# A nanobody against a Veillonella phage protein

The target, a phage protein from Veillonella or possibly one domain of it: MKKIECNYFGQGQYIYFNISRLAQLEQAIGVKAMELITTVPGLTELLHAFSIGLAHEQRQTPNWYANRIDELLEEGVTFDELSTVVLKALIGSGLLGKKAYAMAFPDEAVESDNEEVKN

The starting binder, a 113-residue nanobody (VHH): DVQLQASGGGSVQAGGSLRLSCVASQNLDSNWILGWYRQVPGSQRERVALIFGGFTAYAGSVEGRFTISRDNAKNSIYLQMNNLKPEDSAVYYCRAFDEDSYWGQGTQVTVSS

Here is the predicted structure of the unmutated complex.
């Protein structure tokens, strides 16, 4: 999986999804993670994505993230900016297979073994 | 600080094709997510297609009929729309986003039955 830089909730943080986190997310929001990639996520989906994908940085609820996002919106951060980091983390999870990952992150293909994209 | 100029909209009969174009004011590397969105009055804007590096994804309603592509030499993003249906009628917006999000001005697509 790929770790995506996310400074909105603390400096030097990163968000990511492995299979366990994807399963938690799907159960929490009631839809498949693939649908979040192909559509614009709603507010509830975004809050759960941050709560789960940042669980290693802080163990906080979707409500905690909602309060932080209120502050970010007042500072001029947009919903689109917040959803972009989640979208990249979902694509970077490897859910879509090795070919899709290599297409999304071509620079990583030269980093591991030069034969296939690795993380 | 990126400007996007959308074009290629128009009126066609159902079953027809259109190709939308979007020219960016600067080169957009593989780190940018590029996409096409559409909106009918009174509804939320919906994502139709995205391209990120070489990865593409489509809304289920257009899969198999629409193709997103990019031409880095021309700083351009395209949406080839085939087998158009009246429900595809909308204003289509191109978008480029990384940490910031930039939108084109929109281009109207009208599909008559």
């Amino acid at each position: 999986m790929k770790k995506i830089e996310c400074n909105y909730f603390g400096q030097g943080q990163y968000i990511y999804f492995n299979i366990s986190r994807l399963a938690q997310l799907e159960q929490a929001i009631g839809v498949k993670a693939m649908e979040l990639i192909t559509t614009v996520p709603g507010l509830t989906e975004l809050l759960h994505a941050f709560s789960i994908g940042l669980a290693h940085e802080q163990r906080q609820t979707p409500n905690w993230y909602a309060n932080r996002i209120d502050e970010l919106l007042e500072e001029g951060v947009t919903f689109d900016e917040l959803s972009t980091v989640v979208l990249k983390a979902l694509i970077g999870s490897g859910l879509l297979g090795k070919k899709a990952y290599a297409m999304a992150f071509p620079d990583e293909a030269v980093e591991s073994d030069n034969e296939e994209v690795k993380n | 600080d990126v400007q996007l100029q959308a074009s290629g909209g128009g009126s066609v009969q159902a079953g027809g094709s259109l190709r939308l174009s979007c020219v960016a004011s600067q080169n957009l590397d593989s780190n940018w997510i590029l996409g096409w969105y559409r909106q009918v009055p009174g509804s939320q804007r919906e994502r139709v297609a995205l391209i990120f590096g070489g990865f593409t994804a489509y809304a289920g309603s257009v899969e198999g009929r629409f193709t997103i592509s990019r031409d880095n030499a021309k700083n351009s993003i395209y949406l080839q729309m085939n087998n158009l249906k009246p429900e595809d009628s909308a204003v289509y917006y191109c978008r480029a986003f990384d940490e910031d999000s930039y939108w084109g001005q929109g281009t109207q697509v009208t599909v008559s039955s």

Residues are numbered sequentially along each chain, not by an antibody scheme. No experiment stands behind the structures or binding outcomes here; all are predictions.

The site is largely helical. The target's Ile37, Ile91, Leu96, Ala100, Met103 and Ala104 form a hydrophobic patch that receives Phe55 from the binder's CDR2 loop, with the binder's Phe52 packed alongside. A more polar stretch, carrying the target's Asp80, Glu81, Thr84 and Lys88, faces CDR3. The binder's CDR1 also reaches Lys88, and its framework Arg47 hydrogen-bonds to the backbone of the target's Ile37 and Thr39.

Every replacement is in the binder. Each mutant is made from, and compared with, the current lead, which at first is the starting design.

## Phe52 and the CDR3 face

The Phe52→Trp mutant is predicted to be a weaker binder than the current lead. In CDR2, Phe52 packs against the target's Lys88, Ile91, Ala104 and Phe105. With tryptophan, the complex cannot be modelled reliably. The larger ring may be hard to accommodate, but no contacts are available to confirm that.

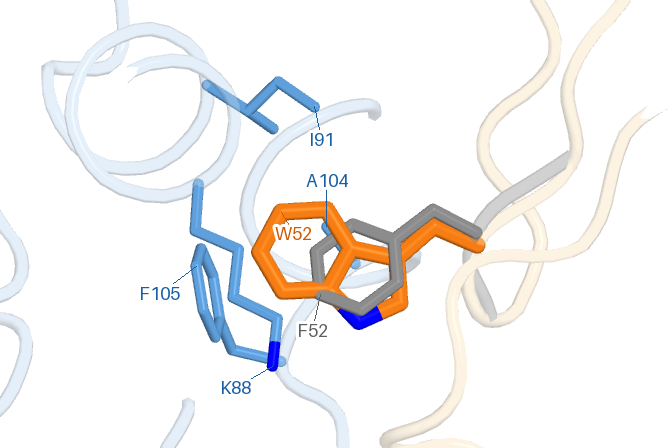
Phe52→Trp, with the old side chain in gray, the new one in orange and the target's Lys88, Ile91, Ala104 and Phe105 in blue. Dashes in these pictures mark polar contacts in a single prediction; a bond that most other predictions lack is treated as absent in the text.

For Arg95→Tyr in CDR3, no effect on affinity is expected. Arginine forms a salt bridge with the target's Asp80, whereas tyrosine only grazes Asp80, Glu81 and Thr84. The binder's Asp98 also loses its salt bridge and Ile33 some packing, while its Phe97 and Ser101 gain packing on the target's Val85 and Glu81, respectively. These changes may offset one another, so Arg95 stays.

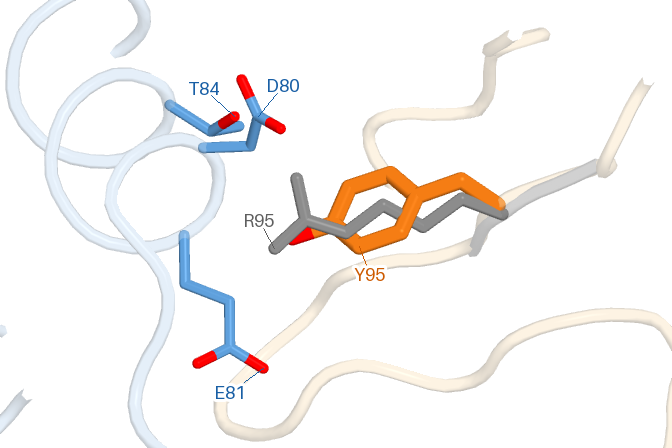
Arg95→Tyr near the target's Asp80, Glu81 and Thr84, with the old binder laid onto the new pose.

With Gly54→Pro and Arg95→Ser together, the predicted grip on the target is looser than before. No dependable pose emerges. In the lead, Gly54 of CDR2 makes a backbone-to-backbone hydrogen bond with the target's Met103. Proline restricts the backbone and has no amide hydrogen to donate, while serine cannot reproduce the salt bridge to the target's Asp80. Either could be responsible.

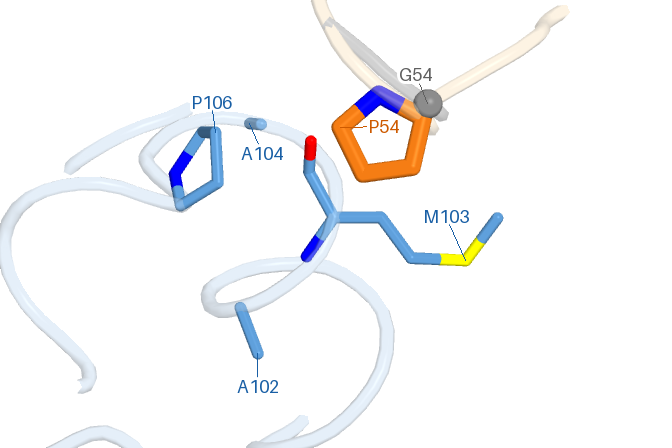
Gly54→Pro laid onto the earlier pose, beside the target's Ala102, Met103, Ala104 and Pro106.

The mutant combining Phe52→Leu and Phe97→Trp is predicted to bind about as well as the current lead. Leucine reaches the same target residues as Phe52, suggesting that this position need not be aromatic. In CDR3, tryptophan keeps Phe97's packing on the target's Thr84 and adds a hydrogen bond to it. With no net gain, neither replacement is kept.

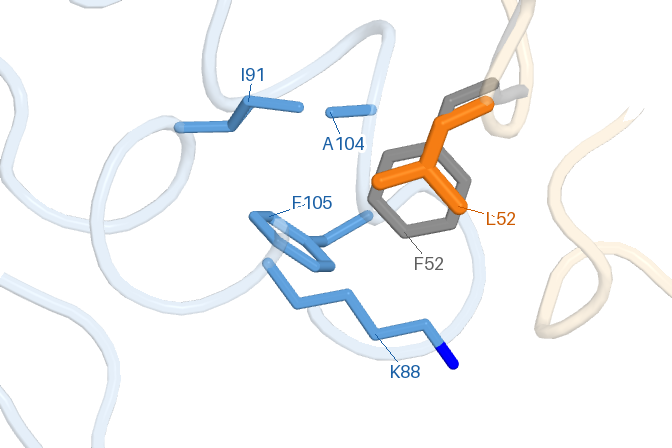
Phe52→Leu among the target's Lys88, Ile91, Ala104 and Phe105.

Phe52→Ile paired with Glu99→Ile has no expected effect on affinity. Ile52 retains packing only on the target's Ala104, and CDR3 position 99 hardly meets the target with either side chain. The binder's Asp98 loses its salt bridge, but its Tyr37 gains a hydrogen bond to the target's Asp80. Such rearrangements may compensate for the thinner packing, and the lead is unchanged.

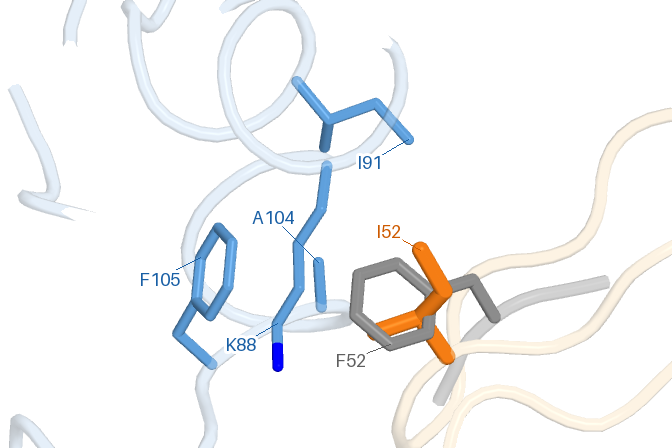
Phe52→Ile with the target's Lys88, Ile91, Ala104 and Phe105.

## The CDR2 turn and the Asp80–Lys88 helix

The Gly53→Asn mutant's modelled grip is tighter than before. Glycine at this CDR2 position only brushes the target's Met103 and Ala104. Asparagine packs on Ala104 and hydrogen-bonds to its backbone. A short amide suits an exposed stretch of main chain, and the new bond plausibly outweighs a drawback elsewhere, where the binder's Glu99 now lies near the target's like-charged Glu81. This mutant becomes the current lead.

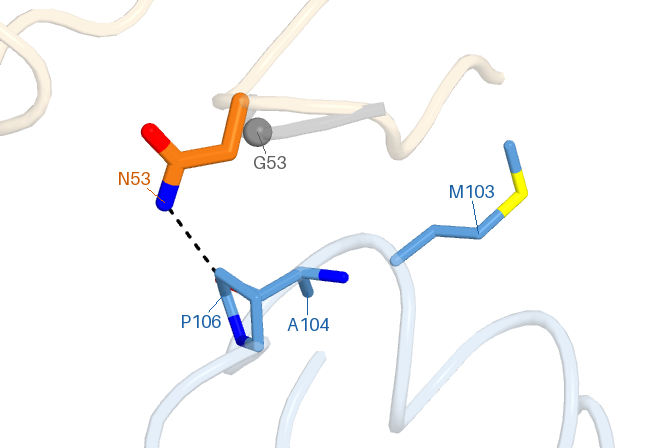
Gly53→Asn beside the target's Met103, Ala104 and Pro106.

The Phe97→Pro mutant is predicted to be a much stronger binder than the current lead. In this lead, Phe97 packs on the target's Thr84 and Leu87; proline instead sits against Asp80. The binder's Ile33 gains packing on Thr84, and its Asp100 is no longer close to the target's Glu81, although its Ser101 loses a hydrogen bond to Asp80. Proline may hold CDR3 in a better-fitting shape and ease that charge repulsion. Pro97 is carried forward.

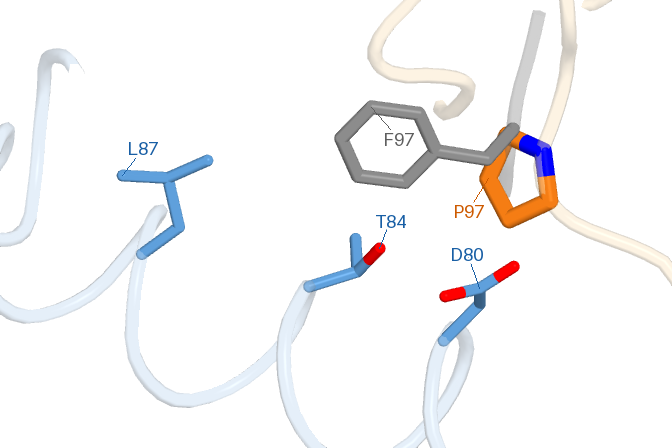
Phe97→Pro against the target's Asp80, Thr84 and Leu87.

On this new background, the predicted effect of Phe52→Trp on affinity is detrimental. Tryptophan keeps the packing on the target's Lys88, Ala104 and Phe105 and adds Ile91, while the binder's Asn31 gains a hydrogen bond to Lys88. These contacts do not explain the decline, and Phe52 stays.

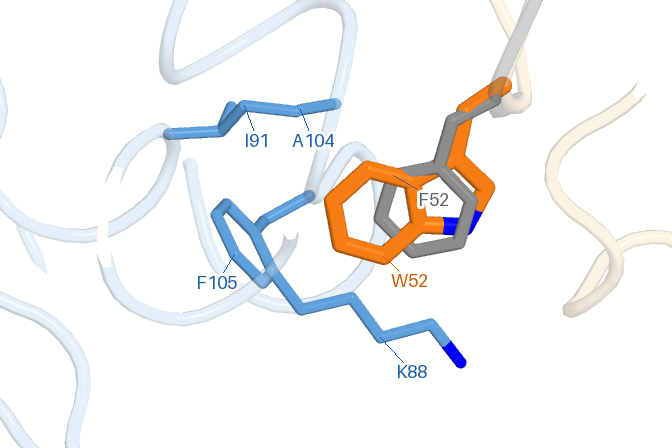
Phe52→Trp surrounded by the target's Lys88, Ile91, Ala104 and Phe105.

With Ile33→Glu and Gly54→Ile, the computed grip is far looser than before. The model finds no trustworthy placement. Ile33 in CDR1 had packed on the target's Thr84, Leu87 and Lys88, so glutamate would bring a charge into a partly hydrophobic contact. Branched isoleucine might also disturb the backbone that bonds to the target's Met103. The two effects cannot be separated.

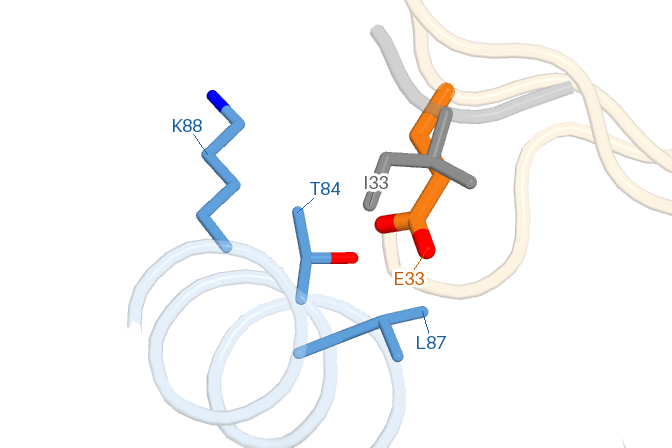
Ile33→Glu laid onto the earlier pose, facing the target's Thr84, Leu87 and Lys88.

The mutant carrying Gly54→Glu and Arg95→Tyr is predicted to be a stronger binder than the current lead. Glu54 preserves the backbone hydrogen bond with the target's Met103 and adds packing against it. Tyr95 trades the salt bridge with the target's Asp80 for a hydrogen bond and packing, and the binder's Pro97 gains contact with Thr84. Tyrosine alone was neutral earlier, but in a different CDR3, so neither replacement can take sole credit. Both enter the current lead.

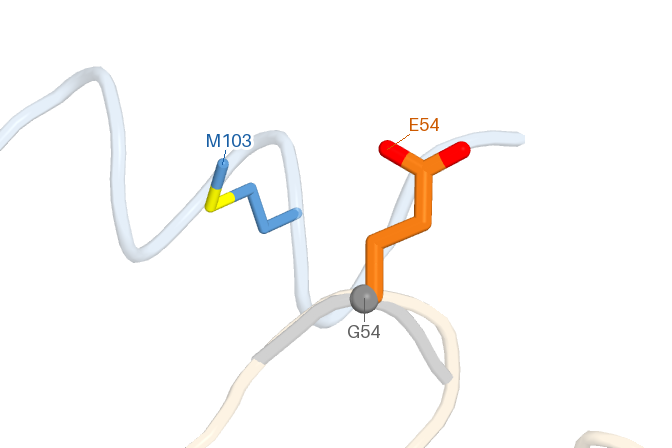
Gly54→Glu next to the target's Met103.

## The flanks of CDR2 and CDR3

Introduced into this lead, Phe52→Trp has a strongly detrimental predicted effect on affinity. The ring again adds contact with the target's Ile91, but packing disappears elsewhere: the binder's Arg47, Phe55 and Asp100 lose the target's Val40, Ile37 and Thr78, respectively. Tryptophan has now fared worse in three backgrounds, which suggests that its bulk interferes with how the binder seats.

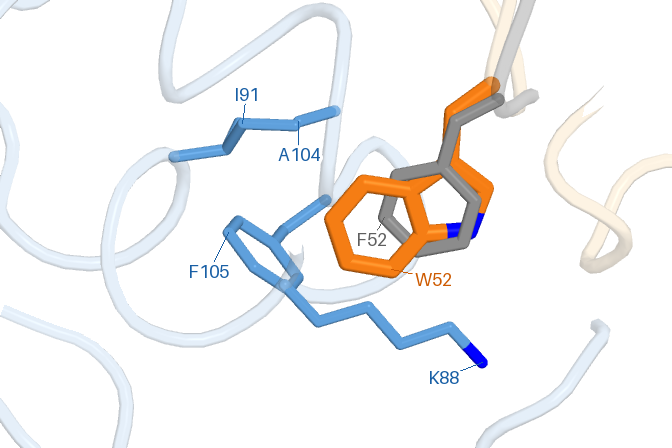
Phe52→Trp alongside the target's Lys88, Ile91, Ala104 and Phe105.

The predicted grip of the Leu50→Val, Asp98→Leu mutant is much looser than before. Its pose is too uncertain to interpret. Leu50 in CDR2 had made only glancing contact with the target's Ile37 and Leu87, whereas Asp98 had a hydrogen bond to the target's Thr84 and a salt bridge with Lys88. Leucine can supply neither, making position 98 the likelier cause, though valine may contribute.

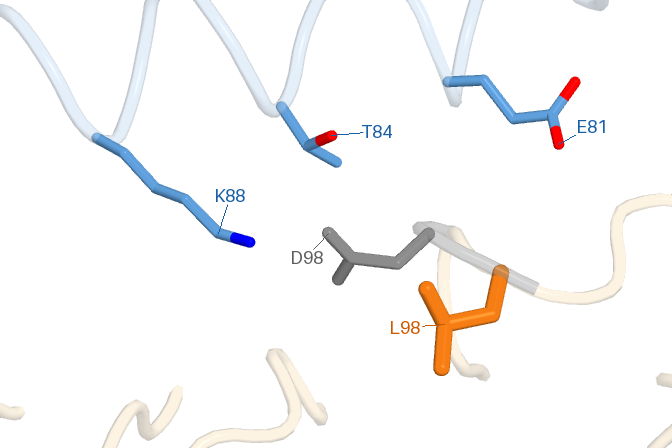
Asp98→Leu laid onto the earlier pose, near the target's Glu81, Thr84 and Lys88.

The Tyr58→Trp mutant is modelled as a far weaker binder than the current lead. This CDR2 tyrosine lies lightly against the target's Thr38. Tryptophan packs on the target's Gly97 instead, and the pose shifts. The binder's Asn53, Phe55 and Pro97 lose packing on the target's Ala104, Ile37 and Asp80, respectively. A new peripheral contact apparently comes at the expense of central ones.

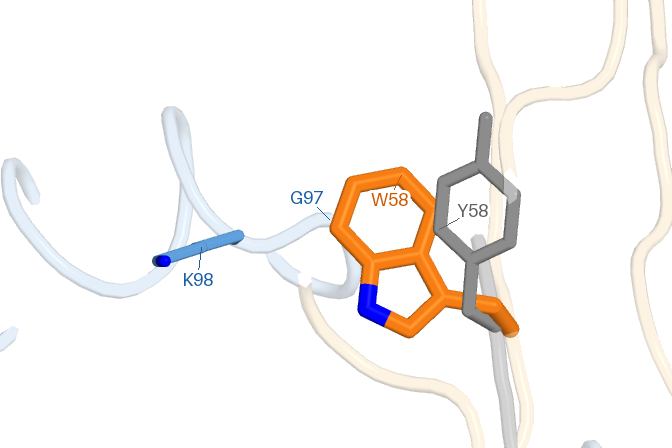
Tyr58→Trp near the target's Gly97 and Lys98, with the old binder laid onto the new pose.

No effect on affinity is expected from Glu99→Arg. Neither side chain makes lasting contact with the target, which probably explains why reversing the charge matters so little. The binder's Asn31 loses its backbone hydrogen bond to the target's Lys88, and its Asp100 loses contact with Thr78, without evident cost. Glu99 is retained.

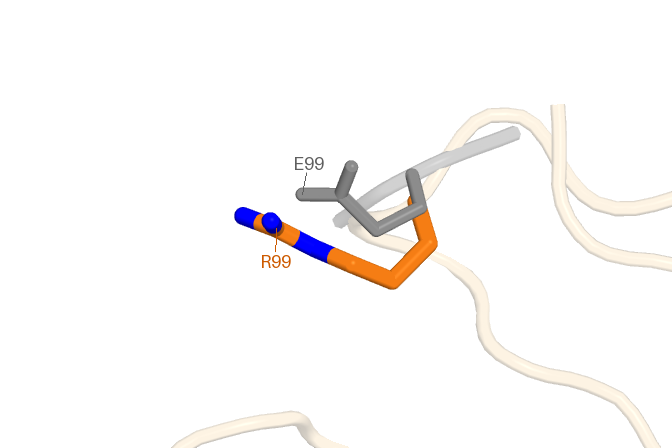
Glu99→Arg, with no target residue close enough to be drawn.

## The hydrophobic patch and the rim

The Glu54→Trp mutant's computed grip is far looser than before. Tryptophan keeps both the backbone hydrogen bond and the packing with the target's Met103, yet the pose shifts and the binder's Asp100 leaves the target's Thr78. The local contacts do not account for so large a drop; the big ring may favor a poorer overall orientation.

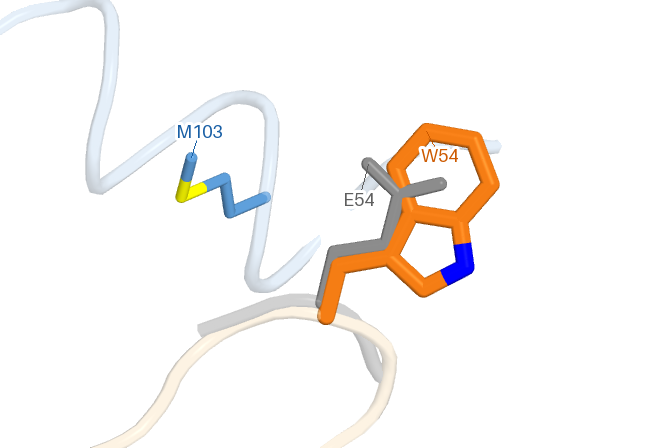
Glu54→Trp beside the target's Met103.

The Phe55→Trp mutant is predicted to be a much weaker binder than the current lead. Phe55 nestles among the target's Ile37, Ile91, Leu96, Ala100, Met103 and Ala104, and with tryptophan no convincing complex is obtained. A pocket that encloses a phenyl ring so closely probably has little room for an indole.

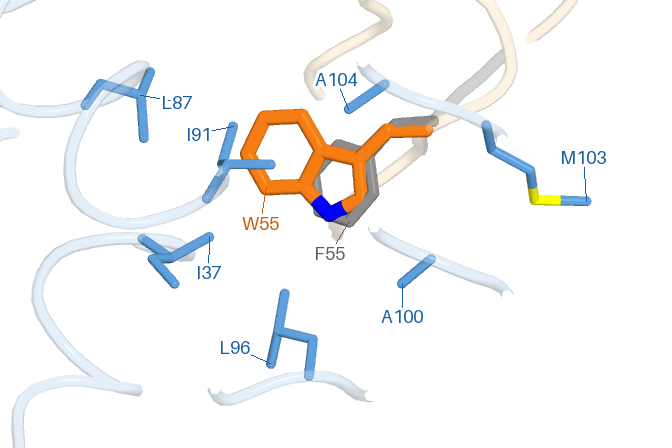
Phe55→Trp laid onto the earlier pose, among the target's Ile37, Leu87, Ile91, Leu96, Ala100, Met103 and Ala104.

For Ala57→Ile in CDR2, the expected effect on affinity is detrimental. Alanine just skims the target's Ile37, whereas isoleucine packs on Ile37, Thr38 and Leu87. However, the binder's Phe55 loses Ile37, its Asn53 loses packing on the target's Ala104, and its Arg47 exchanges the backbone of the target's Thr39 for that of Thr38. The added bulk seems to displace established contacts, so Ala57 stays.

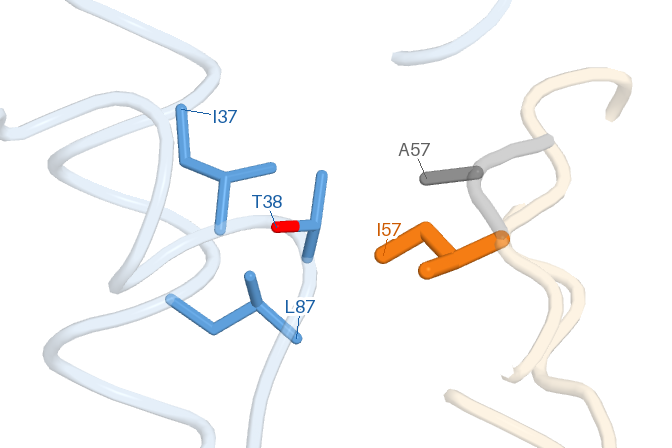
Ala57→Ile against the target's Ile37, Thr38 and Leu87.

The Asp100→Gly mutant's predicted grip is about as tight as before. This CDR3 aspartate packs on the target's Thr78, and glycine makes no persistent contact. The lost packing appears to contribute little, and the lead keeps Asp100.

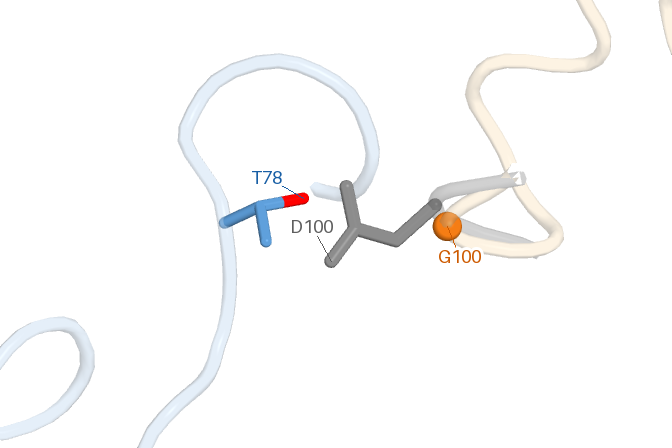
Asp100→Gly near the target's Thr78.

## What the predictions favor

The best design overall carries Gly53→Asn, Gly54→Glu, Arg95→Tyr and Phe97→Pro. It has a confidently modelled interface and is predicted to bind far better than the start.

Its sequence: DVQLQASGGGSVQAGGSLRLSCVASQNLDSNWILGWYRQVPGSQRERVALIFNEFTAYAGSVEGRFTISRDNAKNSIYLQMNNLKPEDSAVYYCYAPDEDSYWGQGTQVTVSS

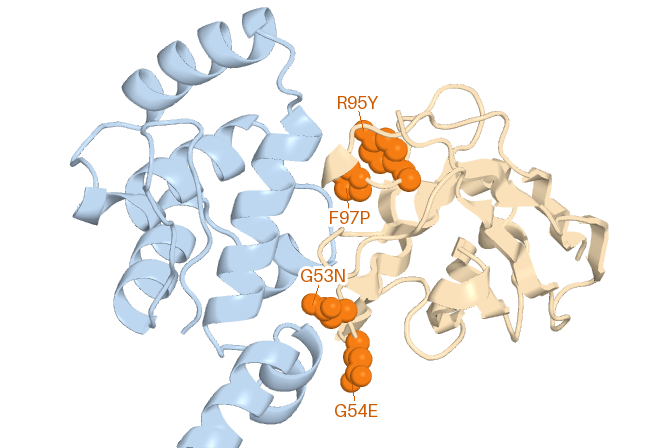
The final complex, with the target in pale blue, the binder in pale orange and the side chains that differ from the start as orange spheres.

At the target's hydrophobic patch, the predictions favor phenylalanine at binder position 55 and a hydrophobic side chain no larger than phenylalanine at 52. Asn53 suits the exposed backbone of the target's Ala104. Position 54 does best as glutamate, judged together with Tyr95, while keeping its backbone bond to the target's Met103.

Along the target's Asp80–Lys88 helix, they favor a compact, rigid Pro97, with Tyr95 hydrogen-bonding to Asp80. The binder's hydrophobic Ile33 and acidic Asp98 look worth preserving, although each was replaced only in a double mutant. Its Arg47, never replaced, holds the target's backbone at Ile37 and Thr39, while binder positions 99 and 100 appear tolerant.

The predictions disfavor tryptophan at binder positions 52, 54, 55 and 58, and isoleucine at 57. Against this target, extra bulk in CDR2 is best avoided when its new contacts come at the cost of those already seating the binder.